Target, a Rieske-family iron-sulfur cluster-binding protein from Vulgatibacter (possibly one domain of it): MATNSTLVRLGTPDLAEGELRGYEPEGGRLVCLAKVDGAYLAVDDWCNHAGCLLSAGWIERREGRPMVVCPCHEIGFDLETGKNLVAPEICGDQQAFRVVEEGGILFAEIAEREER

Starting antibody Fv: VH: EVQLQESGPSLVKPSQTLSLTCSVTGDSITIGIWSWIRKFPGNKLEYMGYIDNKGRTTYHPSLKSRISITRDTSKNQYYLQLNSVTTEDTATYYCASRKPDVWGAGTTVTVSS VL: DIVLTQSPATLSVTPGDSVSLSCRASQSVYIVLHWYQQKSHESPRLLIKYASERVSGIPSRFSGSGSGTDFTLSINSVETEDFGMYFCQQRFNIFQTFGGGTKLEIK

Here is the predicted structure of the unmutated complex.
Amino acid sequence: MATNSTLVRLGTPDLAEGELRGYEPEGGRLVCLAKVDGAYLAVDDWCNHAGCLLSAGWIERREGRPMVVCPCHEIGFDLETGKNLVAPEICGDQQAFRVVEEGGILFAEIAEREER
Amino acid sequence: EVQLQESGPSLVKPSQTLSLTCSVTGDSITIGIWSWIRKFPGNKLEYMGYIDNKGRTTYHPSLKSRISITRDTSKNQYYLQLNSVTTEDTATYYCASRKPDVWGAGTTVTVSS
Amino acid sequence: DIVLTQSPATLSVTPGDSVSLSCRASQSVYIVLHWYQQKSHESPRLLIKYASERVSGIPSRFSGSGSGTDFTLSINSVETEDFGMYFCQQRFNIFQTFGGGTKLEIK
């Protein structure tokens, strides 16, 4: 069975270290892009707890892990894995997206349902 | 460096509207969360509400009928209005950002006839 | 609202003493509990975030512990600049709340 992915175009982002940027593609998934230790990391921008946008939050370290903090209730998610690092009992993990490059353009790769 | 400074009247009469301004430098109020917090005599702190990066507001339920938080992005300022004040609204009012965690110096407002 | 109860209301100590301040929440706030210091005529300053993580620049004599409903701020070997008010704050609920404070004063 083939697994299809949707690519959300990020362009050539120029984020500073520790910066967050939200991407709201028409009809697509919301993406939170982060710059951490010189690398780009991406997670679903729609916070699983109450639907606030993670890109409106900030980045902290929790036990050495880069964590995006939701501005509404300060639930934090690991930017590499999407794991809820603060209160996993209240809501699940965010989906982490692989950041890929094609032709000098960055994309967030979002696994979608299989097409038949 | 982010800095916040409150300004407004130090004395307001009962039943009037309290209006305060927070002037922000060092960061744009279109990024992050911008709050109003007050400290009553006796050191009790109350979180009043906030305005987010899209201009959406959230207010404490006990204040919801009387409070308004607004902003002017061209001046990089946000505002508190508290209607129908009573002597129980006498407090030191702070504006604050959540990240970085920075508070203004506070402004003391007395509600008295 | 989540009620935070701080105890004791006042701690009278001599510089060099070690102290613990308590904050108890009316319901679980998990680890979303922060500690502030406020000295006379100053705005609050964040000391500890997420129950136990010291903010950059805060002396190592400050430490925090706890989760759920019971939290402690500890100060090893109190220094003269440490006297003032200490508040806990929960940010787990969108309607954040503060404890009533503990005054740390010189004996």

The site includes a target strand carrying W58, E60 and R62, the stretch from P71 to I75 with the acidic E74, and a loop holding V86, E89 and I90. At the start, the heavy chain rests against W58 and P71, while the light chain covers V86 and I90 and pairs charges with E60, R62 and E74.

Numbering is sequential along each chain. Antibody residues are marked heavy-chain or light-chain, and unmarked residues are the target's. Every structure and outcome here is a computed view of the interface, with nothing measured in a laboratory. Each design is built from and compared with the reference, the best design so far, and its swaps carry forward only if it becomes the new reference.

What does light-chain Y50→N do? The modelled interaction gets much weaker. The CDR-L2 tyrosine lies against M67 and V86 and hydrogen-bonds to the backbone of E74. With asparagine, the antibody cannot be placed reliably, probably because a small polar group cannot cover the same nonpolar surface.

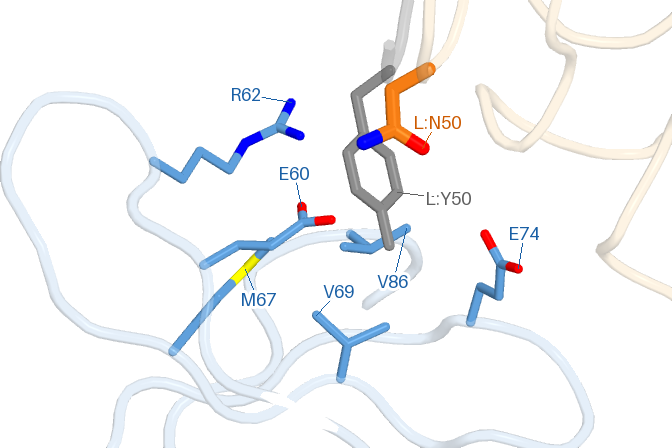
Light-chain Y50→N near M67, E74 and V86, with the old side chain gray, the new one orange and target residues blue. Each close-up shows one of several predicted models, with close polar atoms joined by dashes; the discussion ignores those that don't recur across predictions.

How do heavy-chain I33→L and light-chain K49→G fare together? The modelled interaction stays about the same. Leucine keeps isoleucine's contact with P71 and adds W58, while glycine gives up lysine's salt bridge to E60. Light-chain V32 also settles against E74. The gains may offset the loss, though neither swap is tested alone.

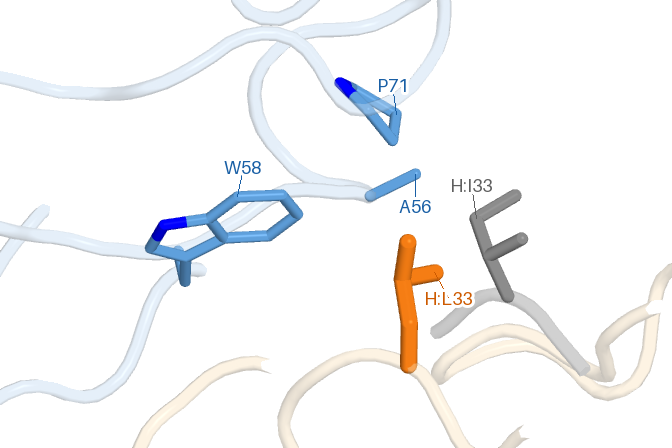
Heavy-chain I33→L beside A56, W58 and P71.

What follows from light-chain Y50→L and N93→S? The pair is computed to be highly unfavorable. No dependable pose emerges. The old asparagine only grazes H73, so suspicion falls on losing the tyrosine over M67 and V86. Leucine is hydrophobic too, which suggests that the ring's shape or its hydroxyl also matters.

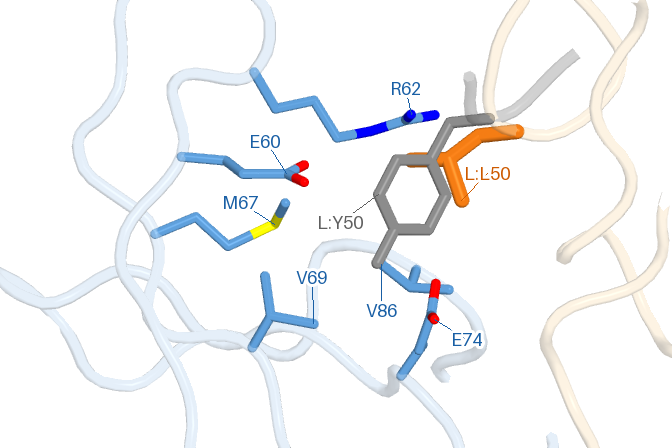
Light-chain Y50→L near M67, E74 and V86.

What happens with light-chain V32→K? The modelled interaction weakens sharply. Valine sits just within reach of H73, E74 and V86, and lysine leaves the complex without a clear arrangement. Although E74 offers an opposite charge, the space probably cannot accommodate so long a side chain.

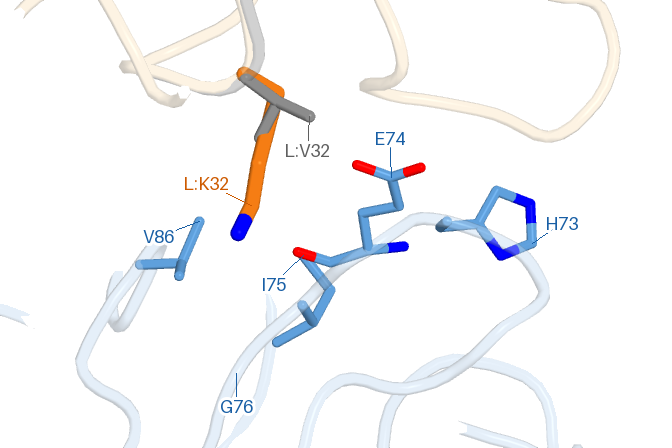
Light-chain V32→K laid onto the earlier pose, near H73, E74 and V86.

How does heavy-chain R98→K compare? It is computed to be favorable and becomes the reference. Both side chains lie against W58 from CDR-H3, but here lysine also forms a salt bridge with E74, the likeliest source of the gain. Elsewhere, heavy-chain N53 meets A56 and light-chain Y50 meets R62.

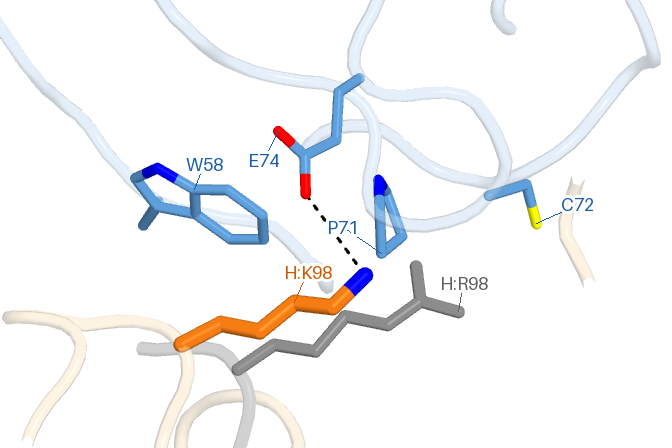
Heavy-chain R98→K with W58, P71, C72 and E74.

What about light-chain E53→D with I94→E? The computed result is essentially neutral. The shorter aspartate keeps the salt bridge to R62, although both it and light-chain Y50 no longer pack there. The glutamate, like the isoleucine it replaces, only brushes C72 and H73. Heavy-chain K98 and K99 gain hydrogen bonds to the backbones of P71 and I59, respectively, perhaps balancing the lost packing.

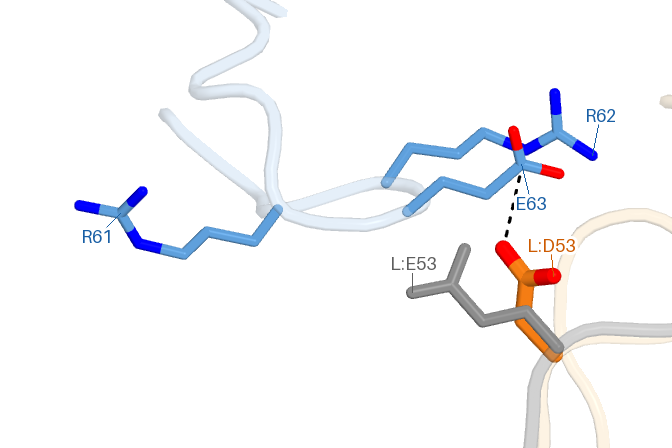
Light-chain E53→D beside R61, R62 and E63.

Where do light-chain K49→R and Y50→R lead? The modelled interaction gets weaker. Both arginines form salt bridges with E60, but the tyrosine's packing against R62, M67 and V86 disappears, along with its hydrogen bond to E74. Light-chain R50 also puts positive charge near R62, and heavy-chain K98 loses its bridge to E74. An extra partner for E60 seems poor compensation.

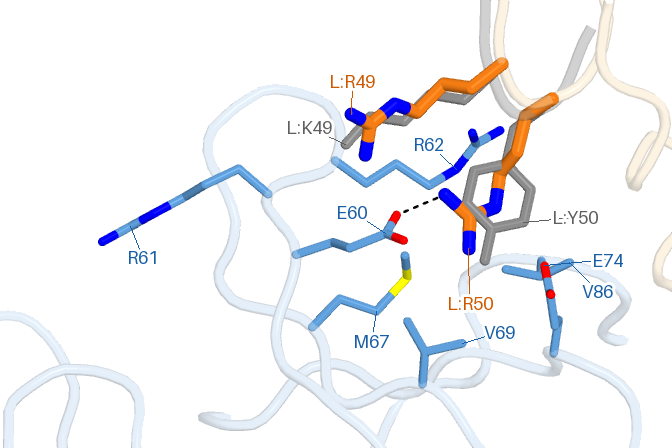
Light-chain K49→R and Y50→R near E60, R62, M67 and V86.

What comes of heavy-chain K54→S with light-chain V32→I? The modelled interaction gets stronger, and both swaps enter the reference. Isoleucine sits firmly against E74 and V86, which valine only skims. Serine makes no lasting contact where lysine grazed L53, and heavy-chain K99 now reaches I59. Filling a small gap with one more carbon is a plausible explanation, but the swaps cannot be credited separately.

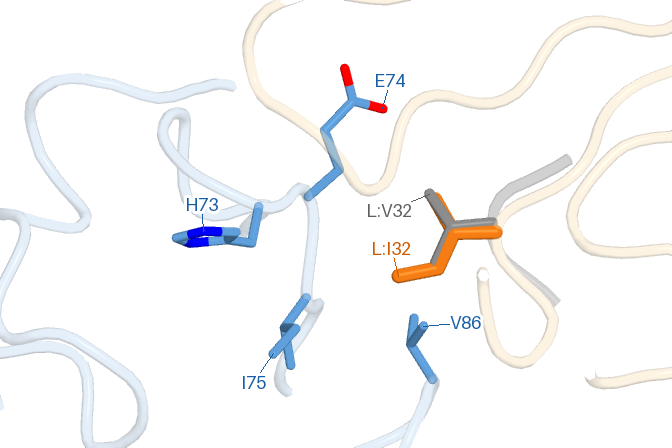
Light-chain V32→I among H73, E74, I75 and V86.

How does the design respond to light-chain R91→W? The swap is computed to be strongly unfavorable. The CDR-L3 arginine lies against E74 and forms a salt bridge with it, whereas tryptophan yields no trustworthy pose. Lost charge pairing, added bulk or both could be responsible.

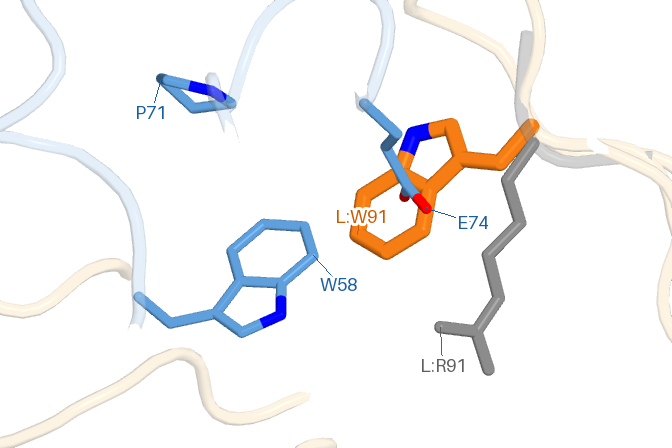
Light-chain R91→W laid onto the earlier pose, near W58, P71 and E74.

What do light-chain Y30→I and K49→E bring? A much weaker modelled interaction results. In the reference, the tyrosine covers E89 and I90, while the framework lysine pairs with E60 and hydrogen-bonds to the backbone of R61. The variant's placement is too uncertain to read contacts from. Repulsion between the new glutamate and E60 is a reasonable guess, though the other swap may contribute.

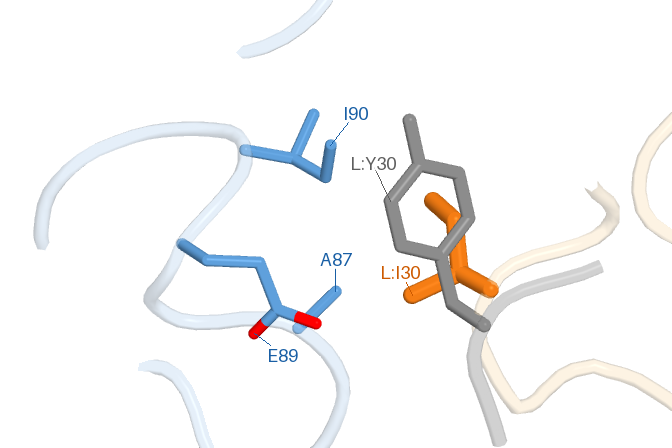
Light-chain Y30→I beside A87, E89 and I90.

What is the effect of light-chain E53→V? It is computed to be unfavorable. Glutamate packs against R62 and E63, forming a salt bridge with the first and a hydrogen bond to the backbone of the second. Valine holds neither, and light-chain K49 loses its bond to R61. The acid appears worth having despite the like charge of E63 nearby.

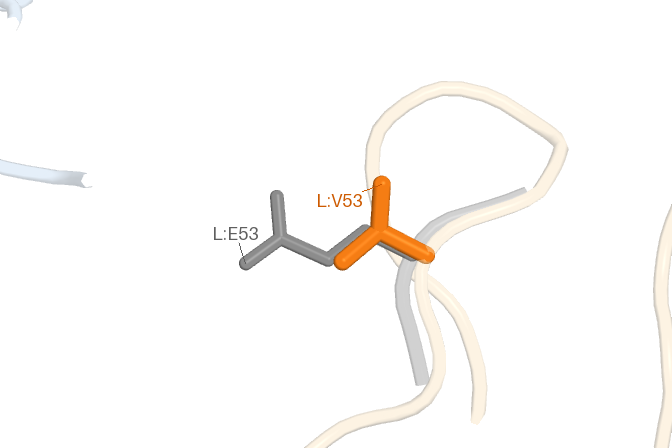
Light-chain E53→V, with the old binder laid onto the new pose and no target residue close enough to draw.

How do heavy-chain I31→M and light-chain E53→N turn out? Together they weaken the modelled interaction. Methionine touches E19 as isoleucine does, but asparagine scarcely reaches R62, and the salt bridge is gone. Since the similarly sized aspartate is tolerated in an earlier design, the missing negative charge is the likely cause.

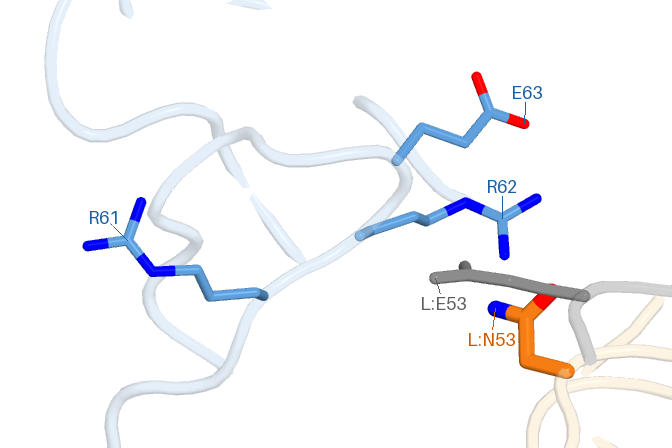
Light-chain E53→N near R61, R62 and E63.

What results from light-chain Y30→S and I94→L? Modelled strength hardly moves. Serine trades tyrosine's packing against E89 and I90 for a hydrogen bond to E89, leucine settles against C72, and light-chain F92 leaves H73. A ring thus seems dispensable at light-chain position 30, at least alongside this leucine.

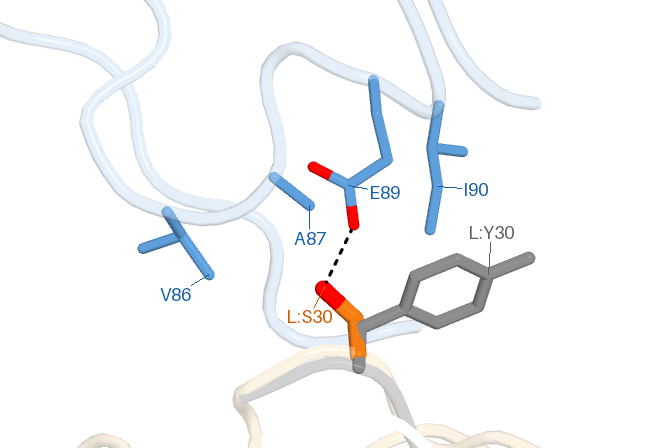
Light-chain Y30→S with V86, A87, E89 and I90.

And light-chain I32→Y with I94→L? This pair is computed to be very unfavorable. Isoleucine's fit against E74 and V86 gives way to a complex with no well-defined pose. The same leucine is tolerated in the previous design, so tyrosine is probably too large for this spot, echoing the result with lysine.

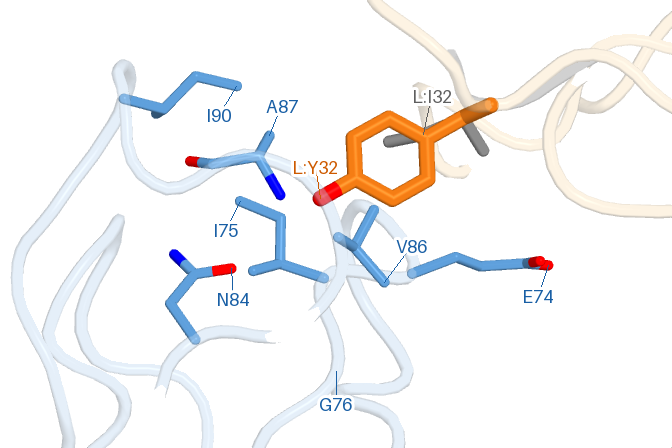
Light-chain I32→Y laid onto the earlier pose, near E74, I75 and V86.

Does light-chain F92→Y shift the balance? The modelled interaction is about as strong as before. Tyrosine keeps phenylalanine's contact with H73 but loses I90, while light-chain I94 gains C72. Either aromatic ring appears acceptable, and the reference keeps phenylalanine.

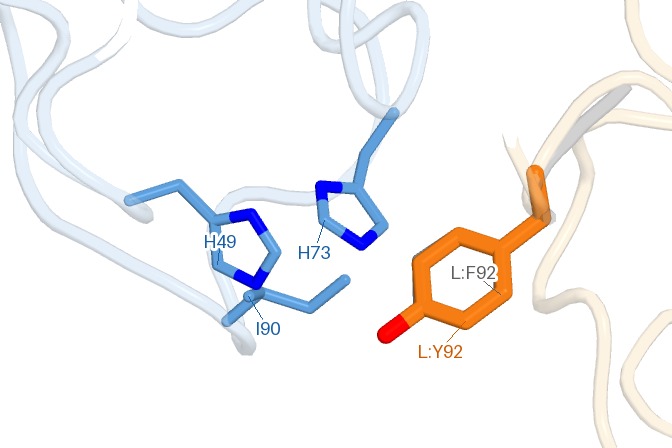
Light-chain F92→Y beside H49, H73 and I90.

What do heavy-chain R56→V and K99→Q do? They are computed to be favorable and carry forward. Neither residue at heavy-chain position 56 makes steady contact with the target. Glutamine stays against W58 and touches E60 where lysine touched I59, and light-chain Y50 also gains packing against E60. A closer fit around E60 may help, though neither swap is isolated.

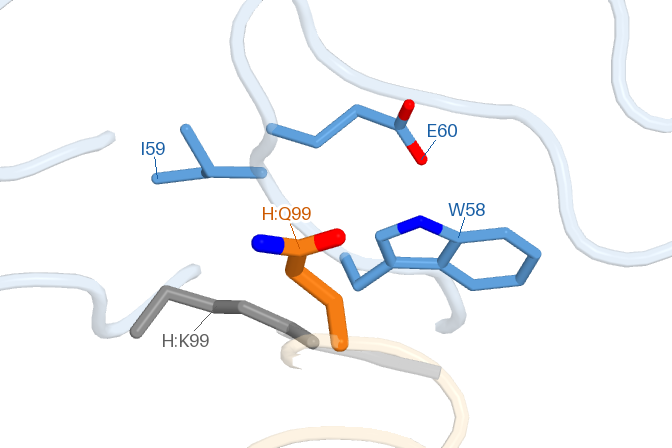
Heavy-chain K99→Q along W58, I59 and E60.

How does a design with light-chain N93→S, I94→S and F95→P fare? The modelled interaction strengthens, making this the reference. Of the old CDR-L3 residues, only isoleucine even brushes the target, at C72, and none of the new ones holds a contact. The contacts do not explain the gain; an effect on loop shape is one possibility.

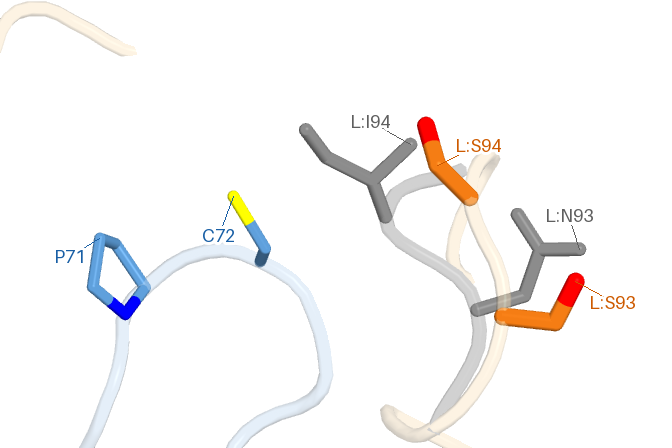
Light-chain N93→S and I94→S, shown with P71 and C72.

What happens when heavy-chain I29→V and K98→R join light-chain Q96→H? The computed outcome is roughly even, so the reference stands. Heavy-chain position 29 stays out of contact, and arginine now keeps both W58 and the salt bridge to E74, suggesting that the bridge matters more than which base supplies it. Histidine loses glutamine's hydrogen bond to E74. New contacts from heavy-chain Y50, D52 and N53 to P71, A56 and L20, respectively, may compensate.

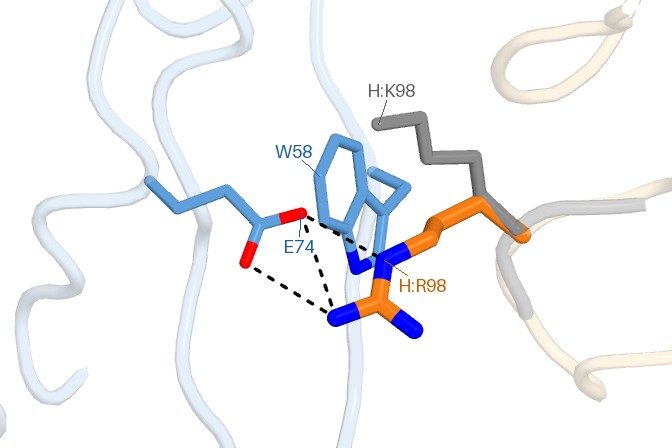
Heavy-chain K98→R with W58 and E74.

The best design overall carries heavy-chain K54→S, R56→V, R98→K and K99→Q, with light-chain V32→I, N93→S, I94→S and F95→P. Its modelled interaction is much stronger than the starting design's, and its interface is predicted with confidence.

Final sequence: VH: EVQLQESGPSLVKPSQTLSLTCSVTGDSITIGIWSWIRKFPGNKLEYMGYIDNSGVTTYHPSLKSRISITRDTSKNQYYLQLNSVTTEDTATYYCASKQPDVWGAGTTVTVSS VL: DIVLTQSPATLSVTPGDSVSLSCRASQSVYIILHWYQQKSHESPRLLIKYASERVSGIPSRFSGSGSGTDFTLSINSVETEDFGMYFCQQRFSSPQTFGGGTKLEIK

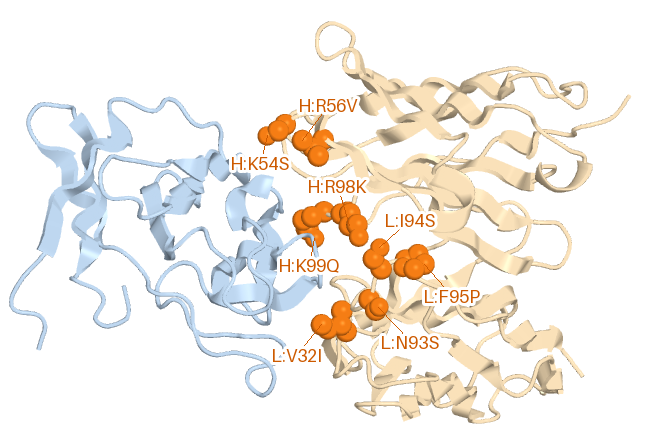
The whole final complex, with the target pale blue, the binder pale orange and side chains that differ from the start as orange spheres.

Against this target, the predictions favor matched charges around a closely fitted nonpolar patch. E74 takes positive partners at light-chain 91 (arginine) and heavy-chain 98 (lysine, or arginine when it forms the bridge), while R62 takes an acid at light-chain 53. Tyrosine at light-chain 50 covers M67 and V86, and a medium branched side chain such as isoleucine fits light-chain 32. Heavy-chain 33, 98 and 99 supply packing against W58, and either tested ring at light-chain 92 serves H73. Light-chain 30 and 94 appear to allow more variety.

The predictions argue against replacing light-chain Y50 or R91, neutralizing light-chain E53, or putting a long or bulky side chain at light-chain 32. Less certainly, they also disfavor an acid at light-chain 49, where it would face E60.